The starting design is a 94-residue helical minibinder aimed at a DsrE/DsrF-like family protein.

Target: MMGKLFVVATYGADDPNRATLAFLAAKAAKENGDDVELFLMNDAVLLAREGVAKNIQGVGLAPFPELLEILQILEVPILICKPCAEARGMTEEDLVEGAEMSGMYDLAEKAVESSVLSI

Starting binder: SEEAKELLIKFARALREAGGDASKIFIRIIRAAKNDEEELIELLRKIVEDEEDVEEIARILREQRGKNKLFFVPLYLLMKYGDKSLLEYFMKNN

Predicted starting complex, target first:
Amino acid sequence: MMGKLFVVATYGADDPNRATLAFLAAKAAKENGDDVELFLMNDAVLLAREGVAKNIQGVGLAPFPELLEILQILEVPILICKPCAEARGMTEEDLVEGAEMSGMYDLAEKAVESSVLSI
Amino acid sequence: SEEAKELLIKFARALREAGGDASKIFIRIIRAAKNDEEELIELLRKIVEDEEDVEEIARILREQRGKNKLFFVPLYLLMKYGDKSLLEYFMKNN
Repeated sequence: MMGKLFVVATYGADDPNRATLAFLAAKAAKENGDDVELFLMNDAVLLAREGVAKNIQGVGLAPFPELLEILQILEVPILICKPCAEARGMTEEDLVEGAEMSGMYDLAEKAVESSVLSI
Repeated sequence: SEEAKELLIKFARALREAGGDASKIFIRIIRAAKNDEEELIELLRKIVEDEEDVEEIARILREQRGKNKLFFVPLYLLMKYGDKSLLEYFMKNN
């Protein structure tokens, strides 16, 4: 039976390990055959900004740019908190391929429908 | 098939050797395989010289795009790192 996993990430460059682990969890769940979505909020929204991924490197973890590219290939939706992104000067033109602006109502709706993993 | 595998290795090698941002081009090709055959052919022609190979690679990518997105991870890793072992394993078992 295919599951639904909703991964919520709140850390970006402020904690490269947690940022990377959130994306690793999404990759693993997708590879296991589950339906997976990522939601980025707070500083994690910057992970979806074009040009930022190359600067993210955790200790003892796979390179973050590679993980982002694999998730794009696998078409895992990457949703970001629009108010969080706007507060940080991001626009829709700044987003990496496969990312889109979303909000707290969408977060709440998807979280109620899914198993939630918050990192 | 062995013939399809050899074409995909040729494709991955050609893309890696083309330079530039090979990863972004790869992602664009995979997306074109889903939605836009004209763009797919155009992108492949910039990378692969033999028109018959272009057509057959396009056919394989379109077929796999409709069946199994996981196929593209070992192909991506072959392109990026040059190691065909994961692609060979995946194709042997699928």

The binder sits mainly on its second and fifth helices. Phe26, Ile27, Val73 and Tyr76 cover a hydrophobic patch formed by target Ile70, Ile73 and Leu74. Around it, binder lysines and arginines pair with target Glu50, Glu69, Glu75 and Glu97. All structures and binding effects here are computational predictions, not measurements. Substitutions are always in the binder.

## Mutant 1

Ser23→Asn + Tyr81→Asn is predicted to be far worse than the start. Ser23 only grazed target Glu69, while Tyr81 packed against and hydrogen-bonded to target Glu66. The mutant has no reliable pose. Asparagine may lack tyrosine's reach, but the two changes can't be separated here.

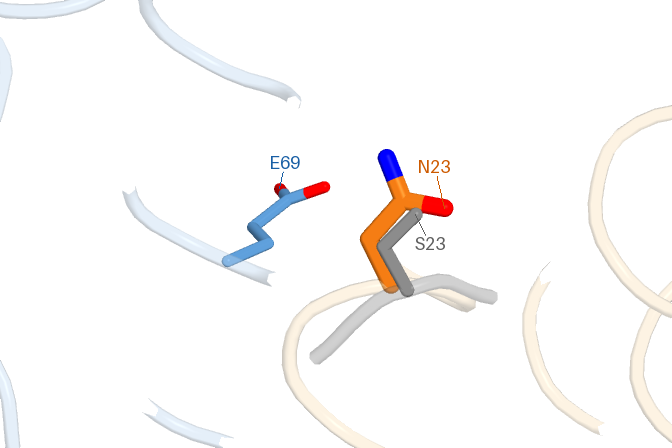
Ser23→Asn by target Glu69, with the old side chain gray, the new one orange and the target blue. The close-ups each come from a single predicted structure, whose polar contacts are dashed; only those that persist from model to model count as bonds in the text.

## Mutant 2

If I had to sum up Phe26→Leu + Phe72→Leu in a word, the prediction would be "better". Leu26 keeps the contact with target Ile73, and Leu72 now packs on a residue Phe72 only brushed. Flexible leucines may fit around Ile73 more easily than rings do. Ser23 and Ile27 gain contacts, though Arg65 loses its salt bridge to target Glu75. This becomes the running best.

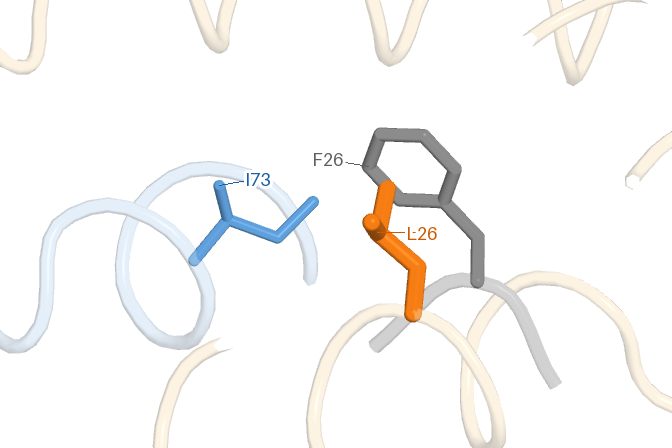
Phe26→Leu beside target Ile73.

## Mutant 3

If we introduce Ile30→Val + Arg65→Tyr, we see tighter predicted binding. Valine gives up most of Ile30's packing on target Ile73 and Glu75. However, Tyr65 lies against Glu75 and hydrogen-bonds to it, where arginine had no lasting contact. That plausibly explains the gain, though neither substitution is tested alone. Both carry forward.

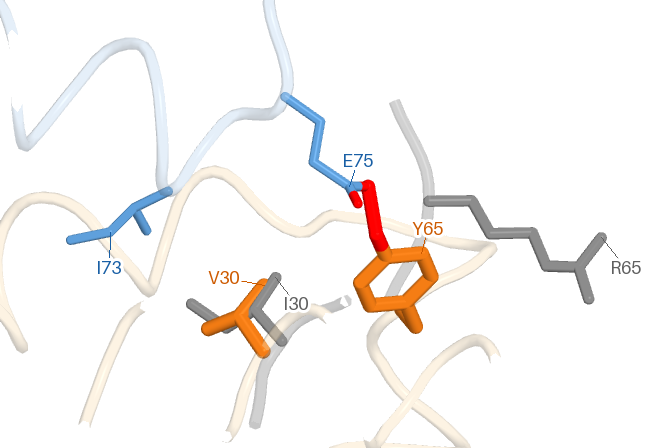
Ile30→Val + Arg65→Tyr with target Ile73 and Glu75.

## Mutant 4

For binding to the target, Leu70→Glu is predicted to be detrimental. Leucine packed against target Glu31, which the new glutamate hardly reaches. Swapping a hydrophobic surface for an acid next to another acid probably accounts for it, and Leu70 stays.

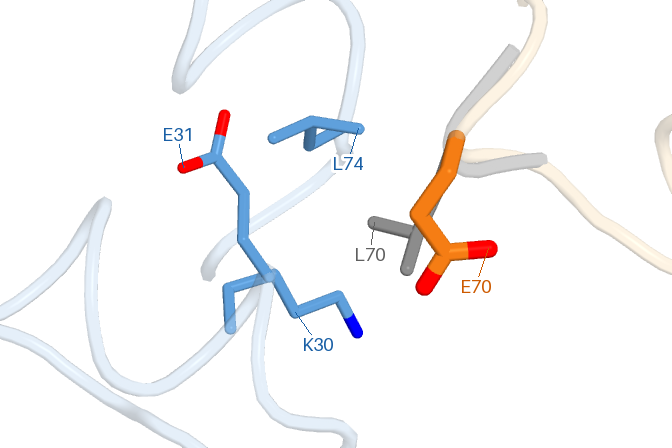
Leu70→Glu near target Lys30, Glu31 and Leu74.

## Mutant 5

Pro74→Ala hurts modelled binding badly. Neither residue makes a steady target contact, yet Leu26 comes off target Ile73 and Lys69 loses its hydrogen bond to the backbone of target Leu74. Ile27 picks up target Glu69. My inference is that proline shapes the fifth helix and so positions the interface indirectly.

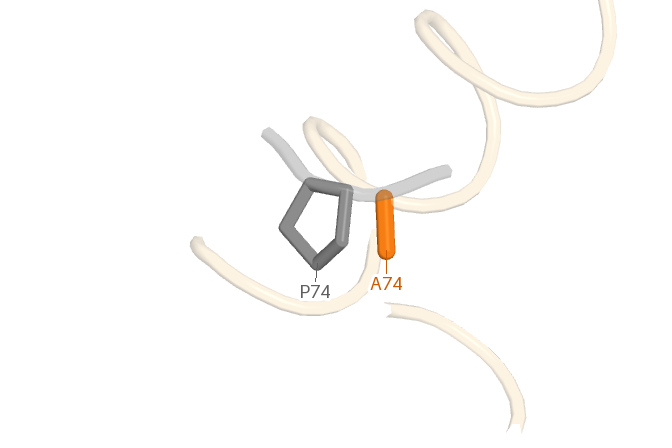
Pro74→Ala, with no target residue close enough to draw.

## Mutant 6

For Leu26→Phe + Lys80→Thr, the computed call is far worse. No convincing pose remains. Leu26 packed on target Ile73, and Lys80 formed a salt bridge with target Glu69 that short, neutral threonine can't supply. The start accommodated Phe26, so I suspect position 80, without proof.

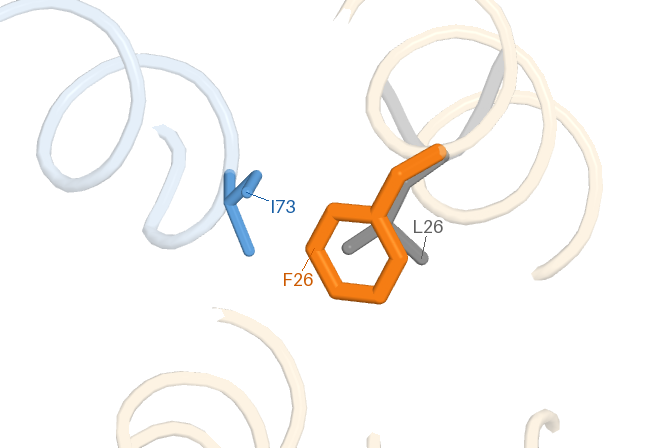
Leu26→Phe by target Ile73, overlaid on the earlier design's pose.

## Mutant 7

In short, Ile27→Glu + Leu70→Ile is predicted to be much worse. Ile27 lay against target Gln72, Ile73 and Glu97, and Leu70 against target Glu31. The new placement is too uncertain to read, but an acid between a hydrophobic residue and a glutamate is a likely problem.

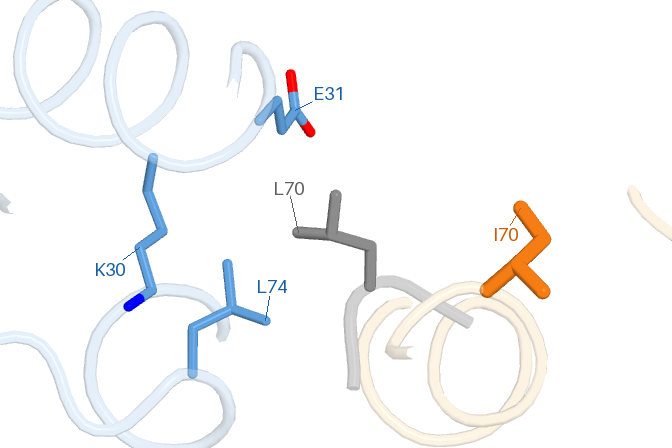
Leu70→Ile by target Lys30, Glu31 and Leu74, overlaid on the earlier pose.

## Mutant 8

Introduce Lys80→His and predicted binding becomes far looser. Lysine paired with target Glu69, whereas histidine is shorter and mostly uncharged, and the binder no longer docks convincingly. This lone substitution suggests that position 80 needs reach and positive charge.

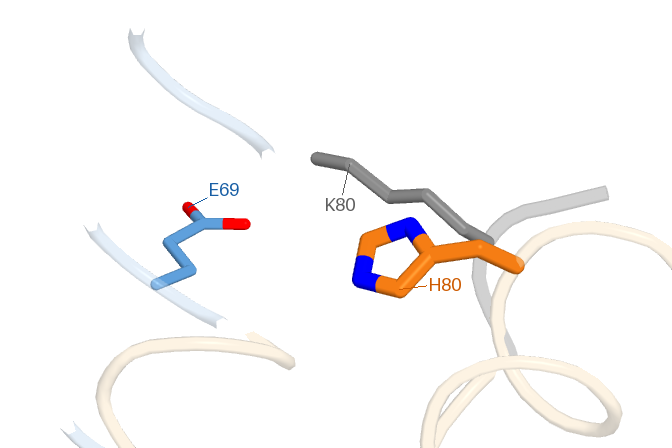
Lys80→His beside target Glu69.

## Mutant 9

Ser23→Arg + Arg31→Leu is computed to be highly detrimental. Ser23 hydrogen-bonded to target Glu69. Arg31 paired with target Glu97 and hydrogen-bonded to the backbone of target Gln72, and a leucine side chain can do neither. With no trustworthy pose, crowding at position 23 also remains possible.

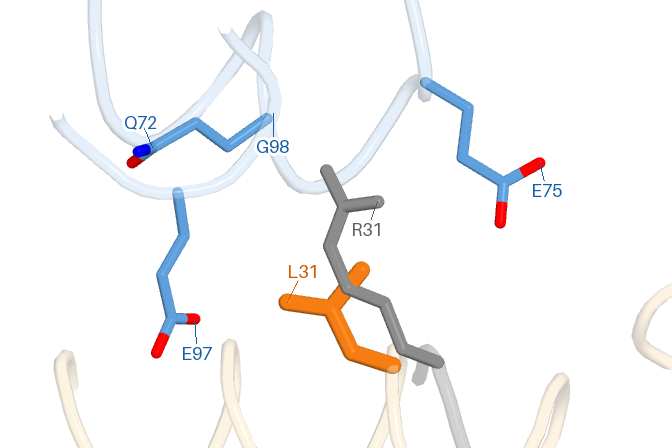
Arg31→Leu among target Gln72, Glu75, Glu97 and Gly98.

## Mutant 10

Ser23→Lys + Tyr76→Phe greatly hurts predicted binding. Tyr76 spanned target Glu66, Glu69, Ile70 and Ile73, and both it and Ser23 hydrogen-bonded to Glu69. Removing both hydroxyls may explain why no clear pose emerges, even with a lysine added near that acid.

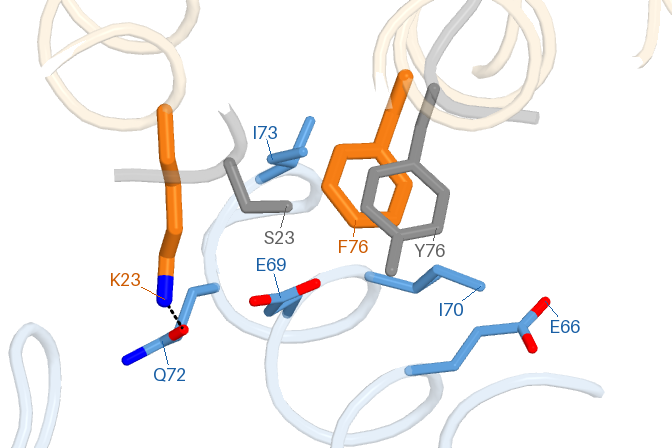
Ser23→Lys + Tyr76→Phe with target Glu66, Glu69, Ile70, Gln72 and Ile73.

## Mutant 11

The predicted call on Leu70→Arg is worse. Arginine keeps the packing on target Glu31 and even adds a hydrogen bond to its backbone, so the contacts don't explain the drop. Since glutamate also lost ground, the position may simply prefer leucine to either charge.

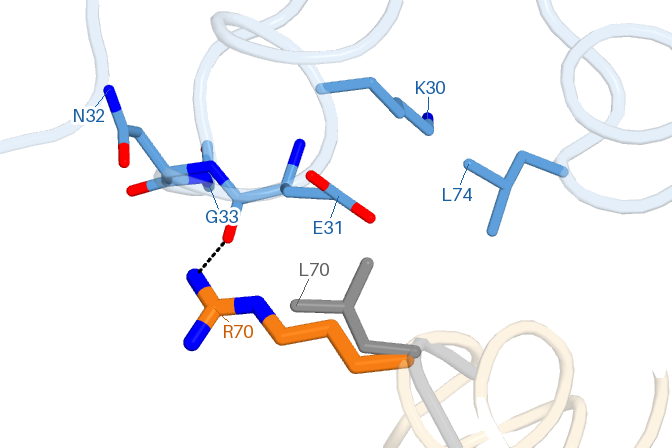
Leu70→Arg near target Lys30, Glu31, Asn32, Gly33 and Leu74.

## Mutant 12

I'd sum up the prediction for Lys24→Asp as much worse. Lys24 formed a salt bridge with target Glu50, and the mutant has no dependable pose. Reversing the charge presumably turns that attraction into repulsion.

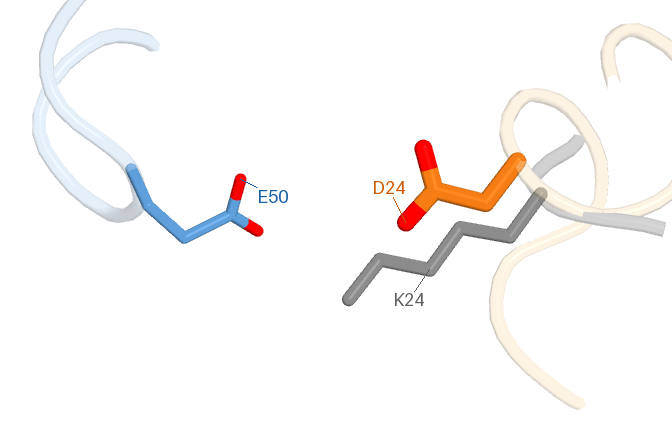
Lys24→Asp by target Glu50, overlaid on the earlier pose.

## Mutant 13

With Tyr81→Asn on its own, modelled binding is far looser. The packing and hydrogen bond to target Glu66 vanish, and the binder shifts. Tyr65 loses target Glu75, and Arg31 stops packing on target Glu97. Tyr81 seems to anchor the whole pose, which could also account for mutant 1.

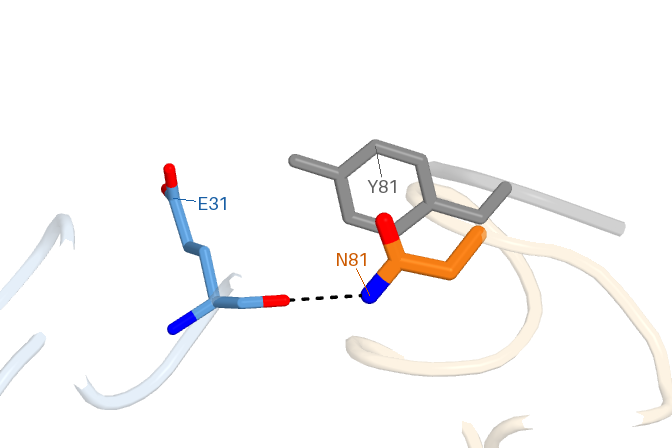
Tyr81→Asn with target Glu31, showing the old binder overlaid on the new pose.

## Mutant 14

Ile27→Phe + Lys34→Arg is predicted to be strongly detrimental. Ile27 fitted against target Gln72, Ile73 and Glu97, while Lys34 only skimmed target Glu75. The ring may be too bulky, although the paired change and an unreliable pose leave that open.

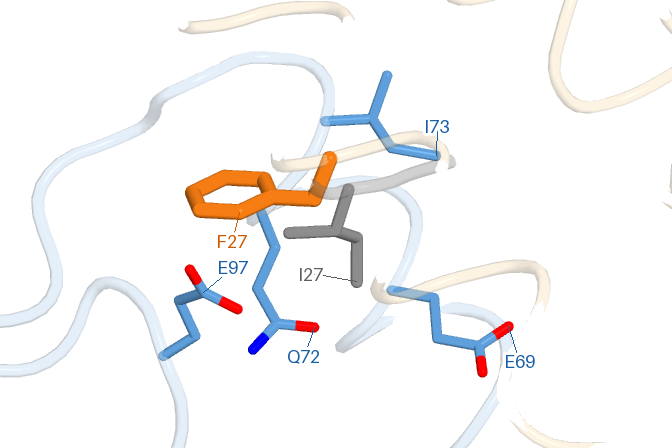
Ile27→Phe among target Glu69, Gln72, Ile73 and Glu97.

## Mutant 15

Lys69→Ala + Leu70→Ile sharply hurts computed binding, leaving no credible pose. Despite sitting near target Lys30, Lys69 paired with target Glu75 and hydrogen-bonded to the backbone of target Leu74. Alanine offers neither interaction. Isoleucine's different branching may also disturb the packing on target Glu31.

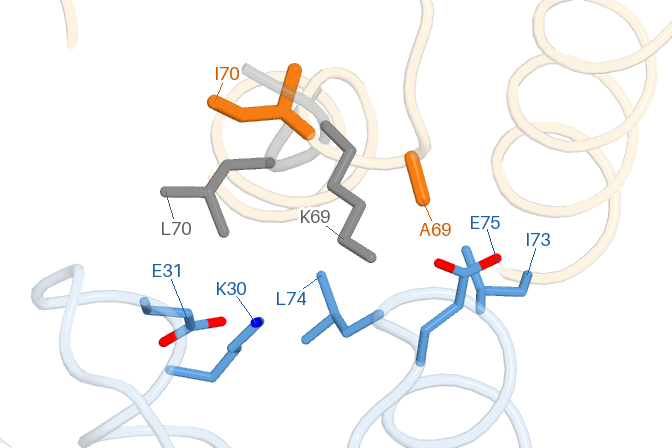
Lys69→Ala + Leu70→Ile with target Lys30, Glu31, Ile73, Leu74 and Glu75.

## Mutant 16

For Lys24→Tyr + Leu77→Ile, the modelled call is far worse. Leu77 had only marginal contact with target Glu66, but tyrosine can't replace Lys24's salt bridge to target Glu50. The pose is again uncertain, consistent with a need for positive charge at 24, though Ile77 could contribute.

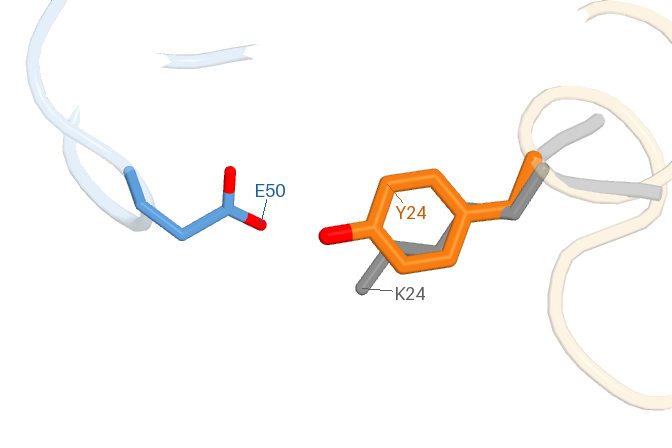
Lys24→Tyr by target Glu50, overlaid on the earlier pose.

## Mutant 17

In a word, the prediction for Ile60→Val is "better". Neither side chain, on the fourth helix, holds a target contact, but Leu70 now also packs on target Leu74. Trimming a methyl group may let the helices settle differently. This is the new running best.

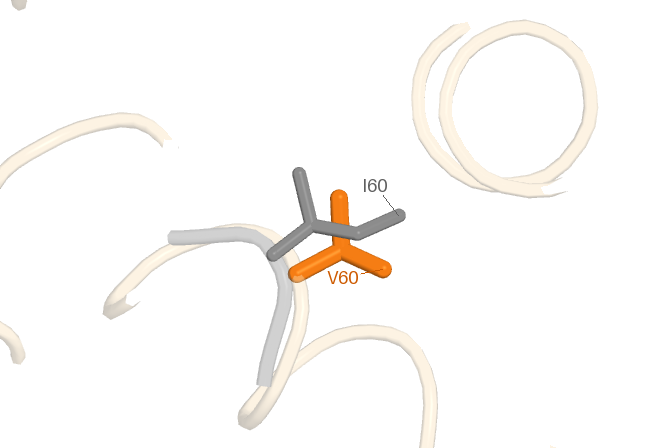
Ile60→Val, with no target residue close enough to draw.

## Mutant 18

If we introduce Glu51→Asp + Leu78→Ala, predicted binding loosens. Neither position engages the target before or after, so contacts offer no explanation. Shortening these side chains might weaken the binder's own fold.

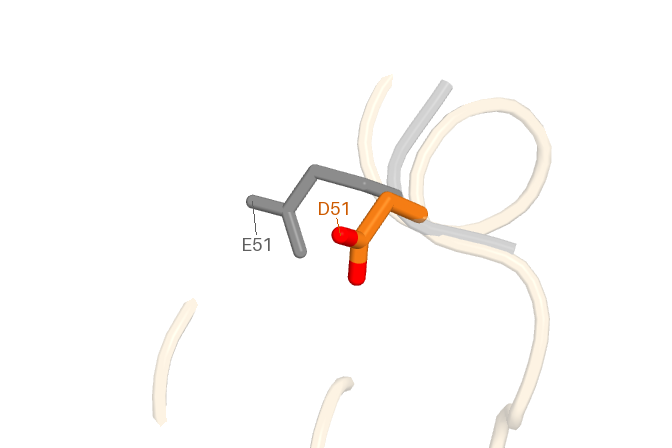
Glu51→Asp, with no target residue close enough to draw.

## Mutant 19

Lys69→Phe + Leu70→Phe is predicted to be very detrimental. Phe69 still packs on target Leu74 but loses the backbone hydrogen bond and the salt bridge to target Glu75. Phe70 keeps target Glu31 and drops Leu74, and Val30 comes off target Ile73. Lys34 gains a salt bridge to Glu75, apparently too little to compensate.

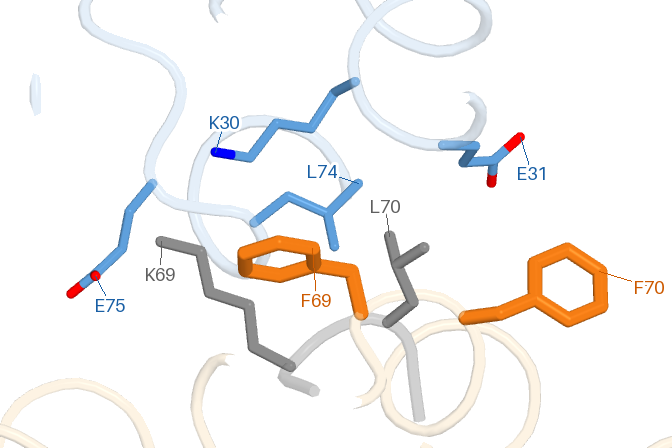
Lys69→Phe + Leu70→Phe with target Lys30, Glu31, Leu74 and Glu75.

## The resulting design

The overall best is mutant 17, carrying Phe26→Leu + Ile30→Val + Ile60→Val + Arg65→Tyr + Phe72→Leu. It is predicted to bind far better than the start, with a confidently modelled interface.

Final binder: SEEAKELLIKFARALREAGGDASKILIRIVRAAKNDEEELIELLRKIVEDEEDVEEIARVLREQYGKNKLFLVPLYLLMKYGDKSLLEYFMKNN

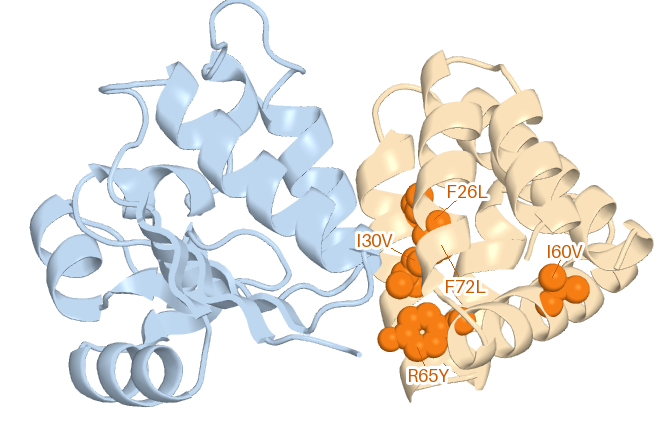
The final complex, with the target pale blue, the binder pale orange and changed side chains as orange spheres.

## What the target wants

The predictions favor moderately sized aliphatic side chains over target Ile73 and Leu74, supplied by Leu26, Val30, Leu70, Leu72 and Val73, with Ile27 alongside. Around that patch, they favor long positive side chains facing the acids: Lys24 for target Glu50, Arg31 for Glu97 and Lys69 for Glu75. Lys80 also appears worth keeping, although its bridge to target Glu69 isn't evident in the final model.

Hydroxyls complete the rim, with Tyr65 bonding to target Glu75, Ser23 and Tyr76 to Glu69, and Tyr81 to Glu66. Away from the interface, the models favor Pro74 and Val60.

The clearest things to avoid, each tested alone, are an acid at 24, either charge at 70, histidine at 80, asparagine at 81 and alanine at 74. Paired changes also argue, less firmly, against long side chains at 23, acid or bulk at 27, and removing the charge at 31 or 69.